The binder covers a largely hydrophobic surface, edged with acidic side chains, where a helical stretch of the target runs beside several strands. The target is a lipid-binding serum glycoprotein C-terminal domain-containing protein from Petrolisthes, and the 68-residue minibinder lays four strands against it.

Target sequence: MVGVLQAAPPHQPRLHPQPRVNLTNTVNDALKDFLSTVEDPFPFKHRLTLVVGEPGGTFDLLLTMDNTTLAGIQDLRVTNAEGFPVSKDITVTINAPILTLQTPAYFINGSMVNHLEIEGEGPATLILENLDLILTGVVSDFTPSPLTMQLSEVALDLELWQWTVTFENMMPGTDLGTVFNEFFSMCGPELMDMWEIKINNEDKLLNFINGLLPQ

Starting binder: MKKRRRREWYLQLVDKSSFKFFMIIRKLEVKEIEFSSEEEALAYAASYKEELKKKDVAEFFVEFVKKN

Predicted structure:
């Protein structure tokens, strides 16, 4: 009645994760080909407008920047890219070792804690260090010949370790400009987290990504 | 191993005209206290710094007068 249990000592637990395909080198080669067509420093043709925070919040600031350039794009690299054929998921991680945003004409206006007025205008430099852009998506349409691909879902996760901001003429007529430059430099990662949320709540990300994909 | 290796920080703001104290911490939470005098607000700000003396925390401090 009772049998002897025999277990093969080297048996591994049977987990059946879906297969994965390493796409890192392929996607990185495509990125490098695309970047060869992009100016560095890249000149933005239009005013950049950033809303920081929300009305009545901890930050309630409007920042604009004219004649802005972005340097460091040529050093972007794909550090991970994977496809999951069963679930149709893809993930791509792009690392930016250093990005430098420069403008001769920023303007900032608003408040902090709905109480302290913030203002400034003039030249500014923003240096982002070790930014990871993690894109995840679901493939909805795919053909191999000719190659076409479209996504039904995308999400972006932005991970910033540090940025350094230098706003000239911040809080004019006071000696507070240095403190606010140091403070805004310290809280860059938290501000990036806020912008990540706003980016993911907009339909434009999916359309933008699909516009870059073949067909 | 940790993906959030960010230095802790806080910013303290003291409005000298209303004696209001604000403190913003790294998660963007705000502590607001109204005192009856500037001296009391400044003493509180100093006492908080004393409590954090042993931690590796970046501190920022601003005094201002709110415009009308």
């Amino acid at each position: 009645m009772v049998g002897v249990l025999q277990a093969a000592p080297p048996h591994q637990p049977r987990l059946h994760p879906q297969p994965r395909v390493n796409l890192t080198n392929t996607v990185n080669d495509a990125l490098k080909d695309f970047l060869s067509t992009v100016e560095d420093p890249f000149p933005f043709k239009h005013r950049l407008t950033l809303v920081v925070g929300e009305p009545g919040g901890t930050f309630d600031l409007l920042l604009t920047m004219d004649n802005t350039t972005l340097a460091g794009i040529q050093d972007l690299r794909v550090t991970n890219a994977e496809g999951f054929p069963v679930s149709k998921d893809i993930t791509v991680t792009i690392n930016a070792p250093i990005l430098t945003l420069q403008t001769p004409a920023y303007f900032i206006n608003g408040s902090m804690v709905n109480h302290l007025e913030i203002e400034g205008e003039g030249p500014a430099t923003l240096i982002l260090e070790n930014l990871d852009l993690i894109l995840t998506g679901v493939v909805s349409d795919f053909t191999p010949s000719p190659l076409t691909m479209q996504l039904s879902e995308v999400a972006l996760d932005l991970e910033l370790w540090q940025w350094t901001v230098t706003f000239e003429n911040m809080m004019p007529g006071t000696d507070l400009g240095t403190v606010f430059n140091e403070f805004f430099s310290m809280c860059g990662p938290e501000l990036m987290d806020m912008w990540e949320i706003k980016i993911n709540n907009e339909d434009k990300l999916l359309n933008f990504i699909n516009g870059l994909l073949p067909q | 191993m940790k993906k959030r290796r960010r230095r802790e920080w806080y910013l303290q703001l003291v409005d000298k005209s209303s004696f209001k104290f604000f403190m913003i911490i790294r998660k963007l939470e705000v502590k607001e206290i109204e005192f009856s005098s500037e001296e009391e607000a400044l003493a509180y700000a100093a006492s908080y710094k004393e409590e954090l003396k042993k931690k590796d925390v970046a501190e920022f401090f601003v005094e201002f007068v709110k415009k009308n």

All structures and binding changes here are a model's predictions, not measurements. Each trial mutates the reference, meaning the best binder so far.

## Trial 1: positions 13, 18 and 66

According to the prediction, changing leucine 13 to phenylalanine, serine 18 to arginine and lysine 66 to glutamate makes binding far worse. In the reference, Leu13 rests against the target's Val113 and Leu116, while Lys66 and, faintly, Ser18 meet its His115. The variant cannot be placed reliably, so its contacts offer no explanation.

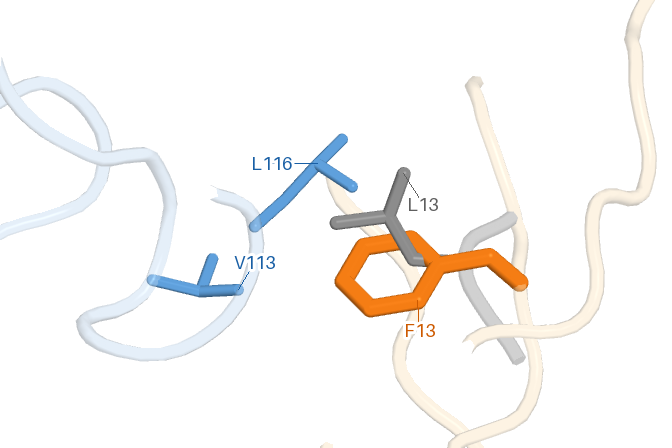
Leucine 13 to phenylalanine near target Val113 and Leu116, with the old side chain gray, the new one orange and target residues blue. In every panel, a dashed line is a polar contact in that particular model; some don't hold up in repeat predictions, and the text doesn't count them.

## Trial 2: positions 28, 59 and 66

With leucine 28 to phenylalanine, glutamate 59 to valine and lysine 66 to serine, the modelled association improves. Phe28 keeps leucine's backbone hydrogen bond to target Thr58 and its contacts with Phe59 and Met194, and also reaches Cys187, Glu190 and Leu191. The larger ring plausibly fills this mostly nonpolar site better. The binder's Val59 makes no lasting contact, and its Ser66 and Asp15 largely let go of target His115. All three mutations are carried forward.

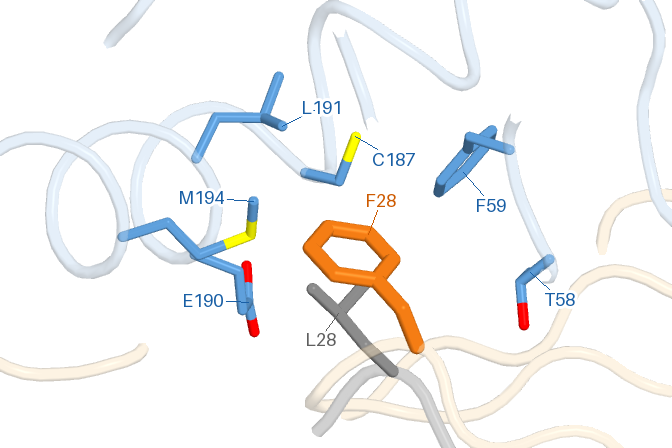
Leucine 28 to phenylalanine among target Thr58, Phe59, Cys187, Glu190, Leu191 and Met194.

## Trial 3: positions 5 and 63

Consider arginine 5 to asparagine with glutamate 63 to proline, which leave predicted binding about the same. Arg5 only grazes target Pro189, whereas Asn5 hydrogen-bonds to target Trp161 and Gln162. Position 63 brushes target Leu176 either way. New hydrogen bonds may gain little when they replace bonds to water, and the reference stays.

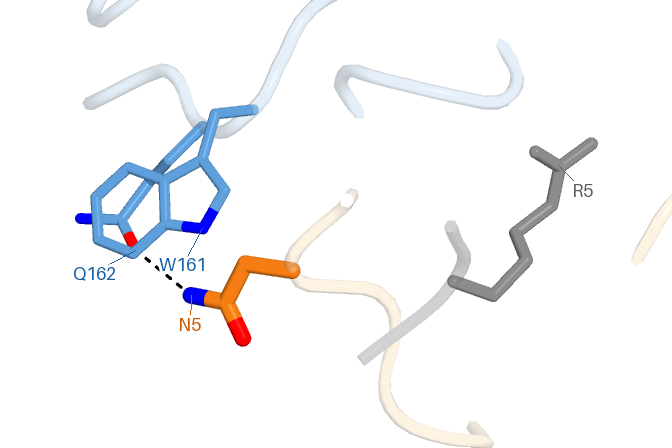
Arginine 5 to asparagine near target Trp161 and Gln162, with the old binder laid onto the new pose.

## Trial 4: positions 19 and 28

As for phenylalanine 19 to asparagine and phenylalanine 28 to leucine, the binder ends up with worse computed binding. Position 19 has no steady contact in either form. Leu28 loses target Cys187, Glu190 and Leu191, along with the hydrogen bond to Thr58, which supports the idea that the ring helps in trial 2.

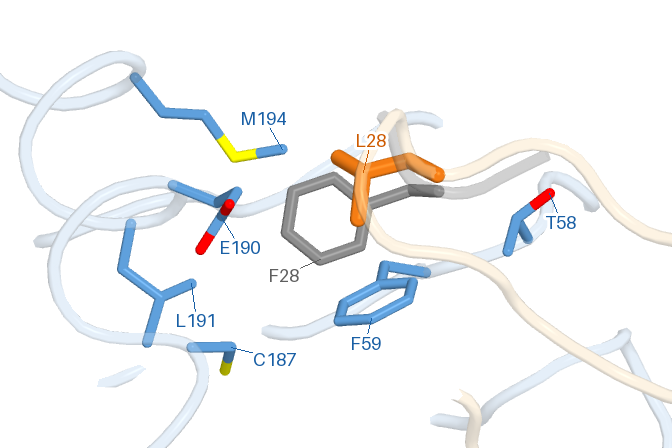
Phenylalanine 28 to leucine among target Thr58, Phe59, Cys187, Glu190, Leu191 and Met194.

## Trial 5: positions 56 and 58

The interface with aspartate 56 to glycine and alanine 58 to valine is predicted to be better than the reference's. Alanine hardly reaches target Met186, but valine settles against it, and the binder's Phe60 gains target Val179. Added nonpolar contact is a reasonable explanation, although Gly56, which does not engage the target, could help by relaxing its loop. Both mutations are kept.

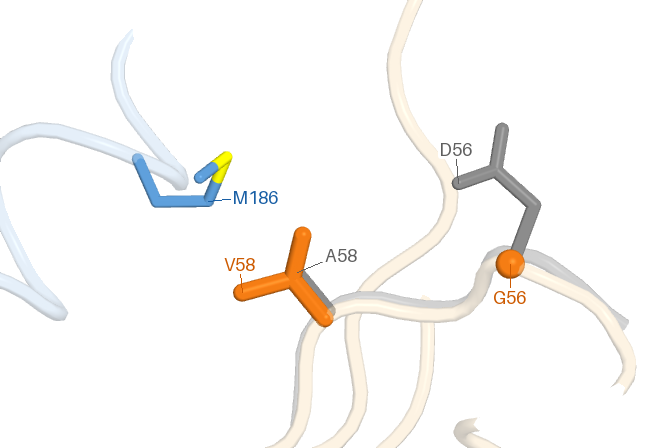
Alanine 58 to valine and aspartate 56 to glycine, with target Met186.

## Trial 6: positions 26, 28 and 60

The variant with arginine 26 to glutamate, phenylalanine 28 to tyrosine and phenylalanine 60 to methionine is predicted to bind far worse. Glu26 gives up the salt bridge to target Glu190 and may repel it. Tyr28 also loses Glu190, while Met60 keeps target Glu182 and Phe183 but loses Val179 and Met186. Any of the three could contribute.

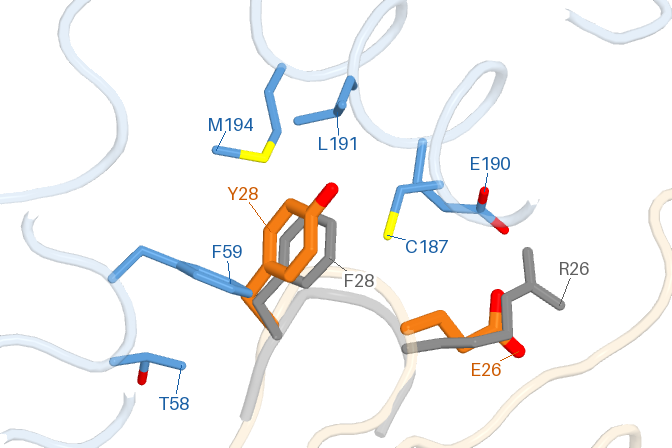
Phenylalanine 28 to tyrosine and arginine 26 to glutamate, with target residues including Phe59, Glu190 and Leu191.

## Trial 7: positions 27 and 57

With lysine 27 to asparagine and valine 57 to isoleucine, the modelled association seems to hold. Lys27 has only a glancing contact with target Glu190 to lose, and position 57 has no steady partner. A new salt bridge from binder Arg4 to target Asp193 brings no evident benefit, and neither mutation is kept.

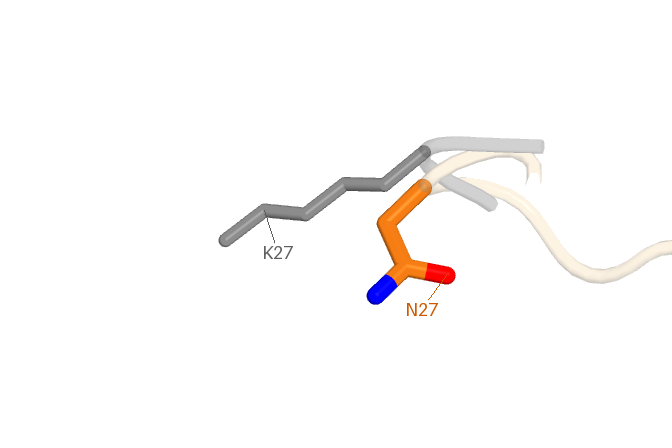
Lysine 27 to asparagine, with no target residue close enough to draw.

## Trial 8: positions 11 and 64

Take leucine 11 to tyrosine and phenylalanine 64 to leucine, which greatly worsen predicted binding. Tyr11 retains target Phe183 and adds Met112, but may bury its hydroxyl in nonpolar surroundings. Leu64 loses target Leu116 and most of its contact with His115, and binder Val62 loses target Phe180. Crowding at one position and underfilling at the other are both possible.

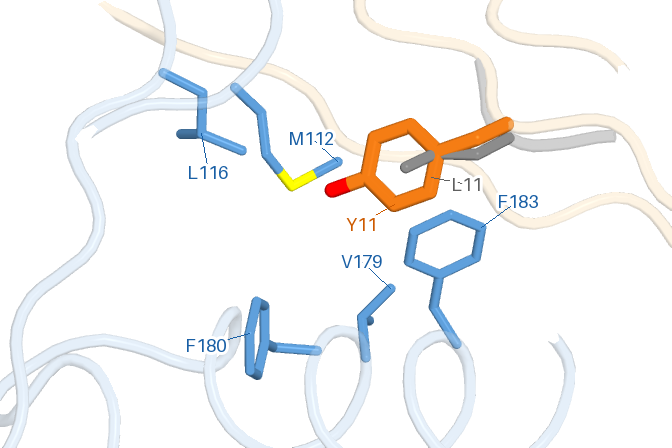
Leucine 11 to tyrosine among target Met112, Leu116, Val179, Phe180 and Phe183.

## Trial 9: positions 21 and 65

After phenylalanine 21 to leucine and valine 65 to proline, the binder is expected to bind about as well as before. Neither position holds the target, before or after, which probably explains the tolerance. Binder Leu13 and Ser66 pick up contacts, but the reference is unchanged.

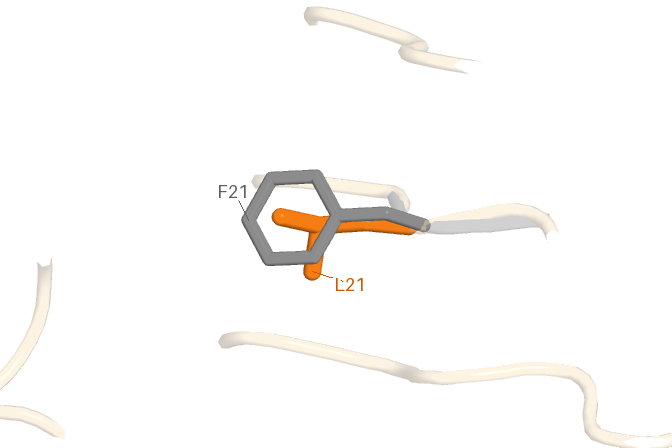
Phenylalanine 21 to leucine, with no target residue within drawing range.

## Trial 10: positions 28 and 68

For phenylalanine 28 to methionine with asparagine 68 to aspartate, the computed interface is worse. Met28 preserves most of the ring's contacts but loses target Cys187, while position 68 stays unengaged. A flexible chain may fill this site less snugly than a rigid ring.

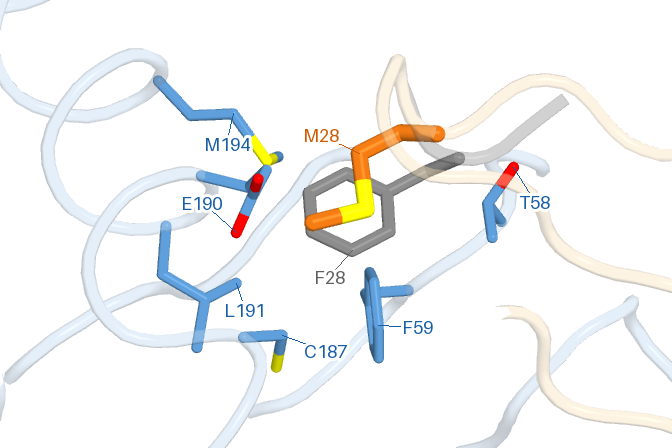
Phenylalanine 28 to methionine among target Thr58, Phe59, Cys187, Glu190, Leu191 and Met194.

## Trial 11: positions 27, 30 and 64

By the prediction, lysine 27 to threonine, valine 30 to asparagine and phenylalanine 64 to leucine together make binding far worse. No dependable pose emerges, so only the old contacts offer clues. Val30 lies against target Thr58 and Val113, where a polar amide may fit poorly. Leu64 also appears in trial 8, making it suspect without isolating its effect.

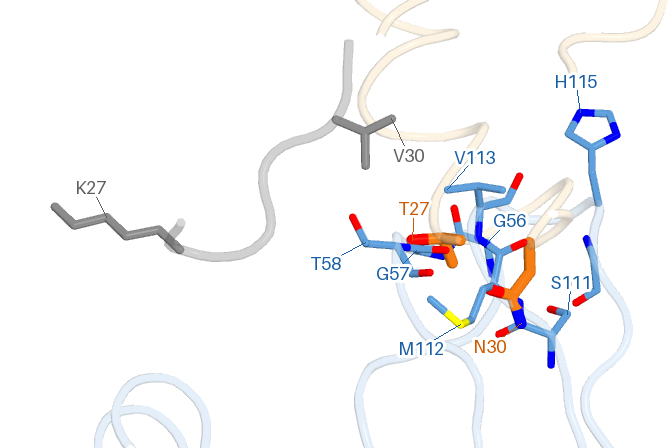
Valine 30 to asparagine and lysine 27 to threonine, laid onto the earlier design's pose, with target residues including Thr58 and Val113.

## Trial 12: positions 5 and 53

With arginine 5 to asparagine and lysine 53 to glutamate, predicted association appears steady. Asn5 again finds target Trp161, and position 53, on the binder's helix, makes no lasting contact. Binder Arg26 loses its salt bridge to target Glu190, suggesting that this loss alone does not explain trial 6. The reference stays.

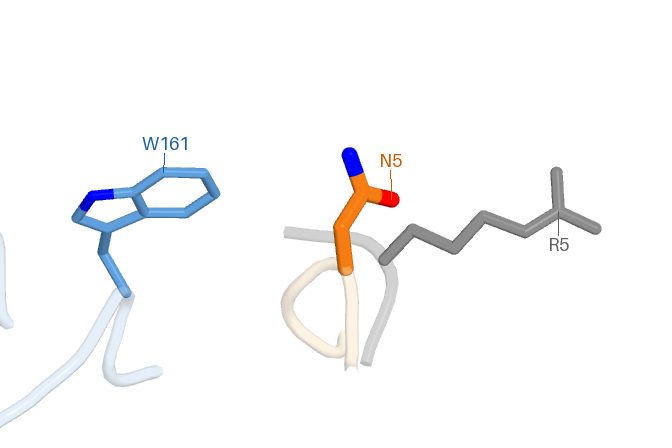
Arginine 5 to asparagine beside target Trp161.

## Trial 13: positions 18 and 25

Consider serine 18 to threonine and isoleucine 25 to asparagine, which improve computed binding. Neither position contacts the target steadily in either design. Elsewhere, binder Leu13 and Arg26 gain packing against target Val113 and Glu190 respectively, while binder Phe60 loses target Val179. These shifts do not clearly explain the gain. Both mutations join the reference.

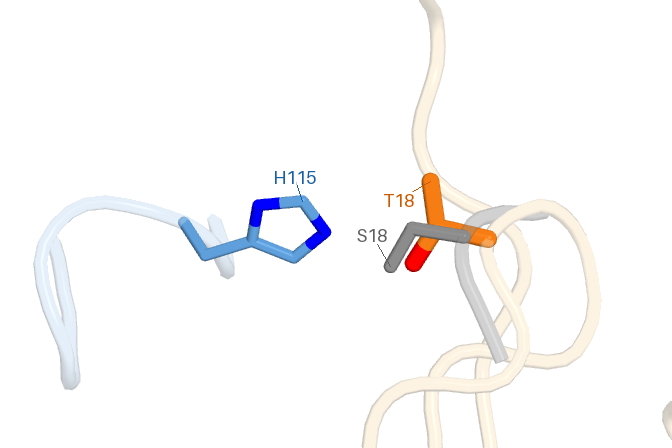
Serine 18 to threonine, with target His115.

## Trial 14: positions 11 and 28

As for leucine 11 to valine and phenylalanine 28 to isoleucine, predicted binding ends up worse. Val11 still meets target Phe183. Ile28 touches target Thr58 and Phe59, but loses the backbone hydrogen bond and no longer spans to Glu190 and Leu191. That shorter reach is the likelier cause.

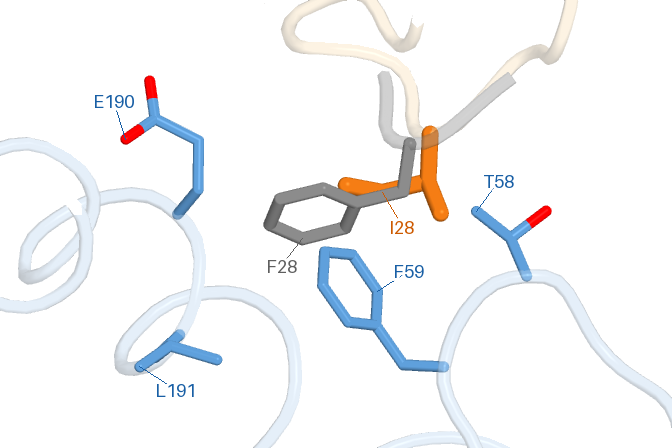
Phenylalanine 28 to isoleucine among target Thr58, Phe59, Glu190 and Leu191.

## Trial 15: positions 64 and 68

The modelled interface with phenylalanine 64 to tryptophan and asparagine 68 to valine is about equal to the reference's. Trp64 covers target His115 and Leu116 as phenylalanine does, and Val68 finds no steady partner. The larger ring seems tolerated without adding anything, and neither mutation is kept.

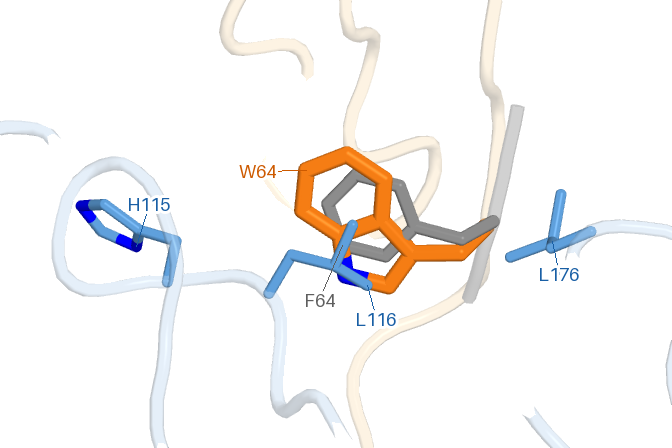
Phenylalanine 64 to tryptophan near target His115, Leu116 and Leu176.

## The final design and what the target favors

The best design comes from trial 13 and is predicted to bind far better than the start. It carries Thr18, Asn25, Phe28, Gly56, Val58, Val59 and Ser66.

Final binder: MKKRRRREWYLQLVDKSTFKFFMINRKFEVKEIEFSSEEEALAYAASYKEELKKKGVVVFFVEFVSKN

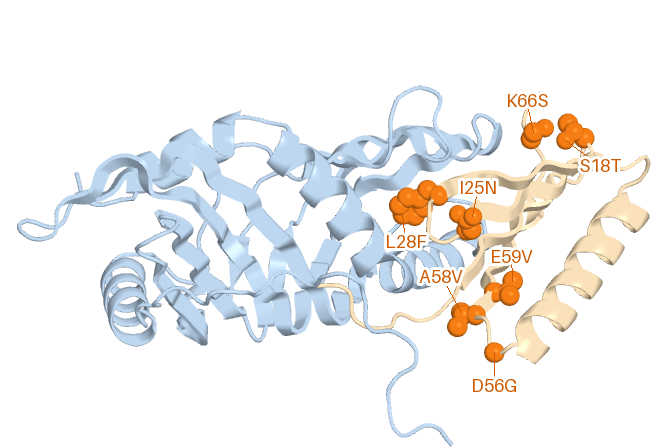
The whole final complex, with the target pale blue, the binder pale orange and side chains that differ from the start as orange spheres.

The predictions favor a hydrophobic sheet face with well-placed aromatic rings. The strongest case is phenylalanine at binder position 28, spanning from target Phe59 to Glu190 and Leu191. Position 64 appears to need an aromatic ring against target His115 and Leu116. The binder's Trp9, Leu11, Val58, Phe60 and Val62 cover the helical surface around target Phe183, while its Leu13, Phe22, Ile24 and Val30 surround target Val113. At the rim, binder Lys2, Arg4, Arg6 and Arg26 pair with the target's acidic side chains.

The predictions disfavor variants that replace Phe28, remove the ring at 60 or 64, put polar groups at 11 or 30, enlarge Leu13 or reverse the charge at 26. Each of these changes comes with other mutations, so every individual preference remains an inference.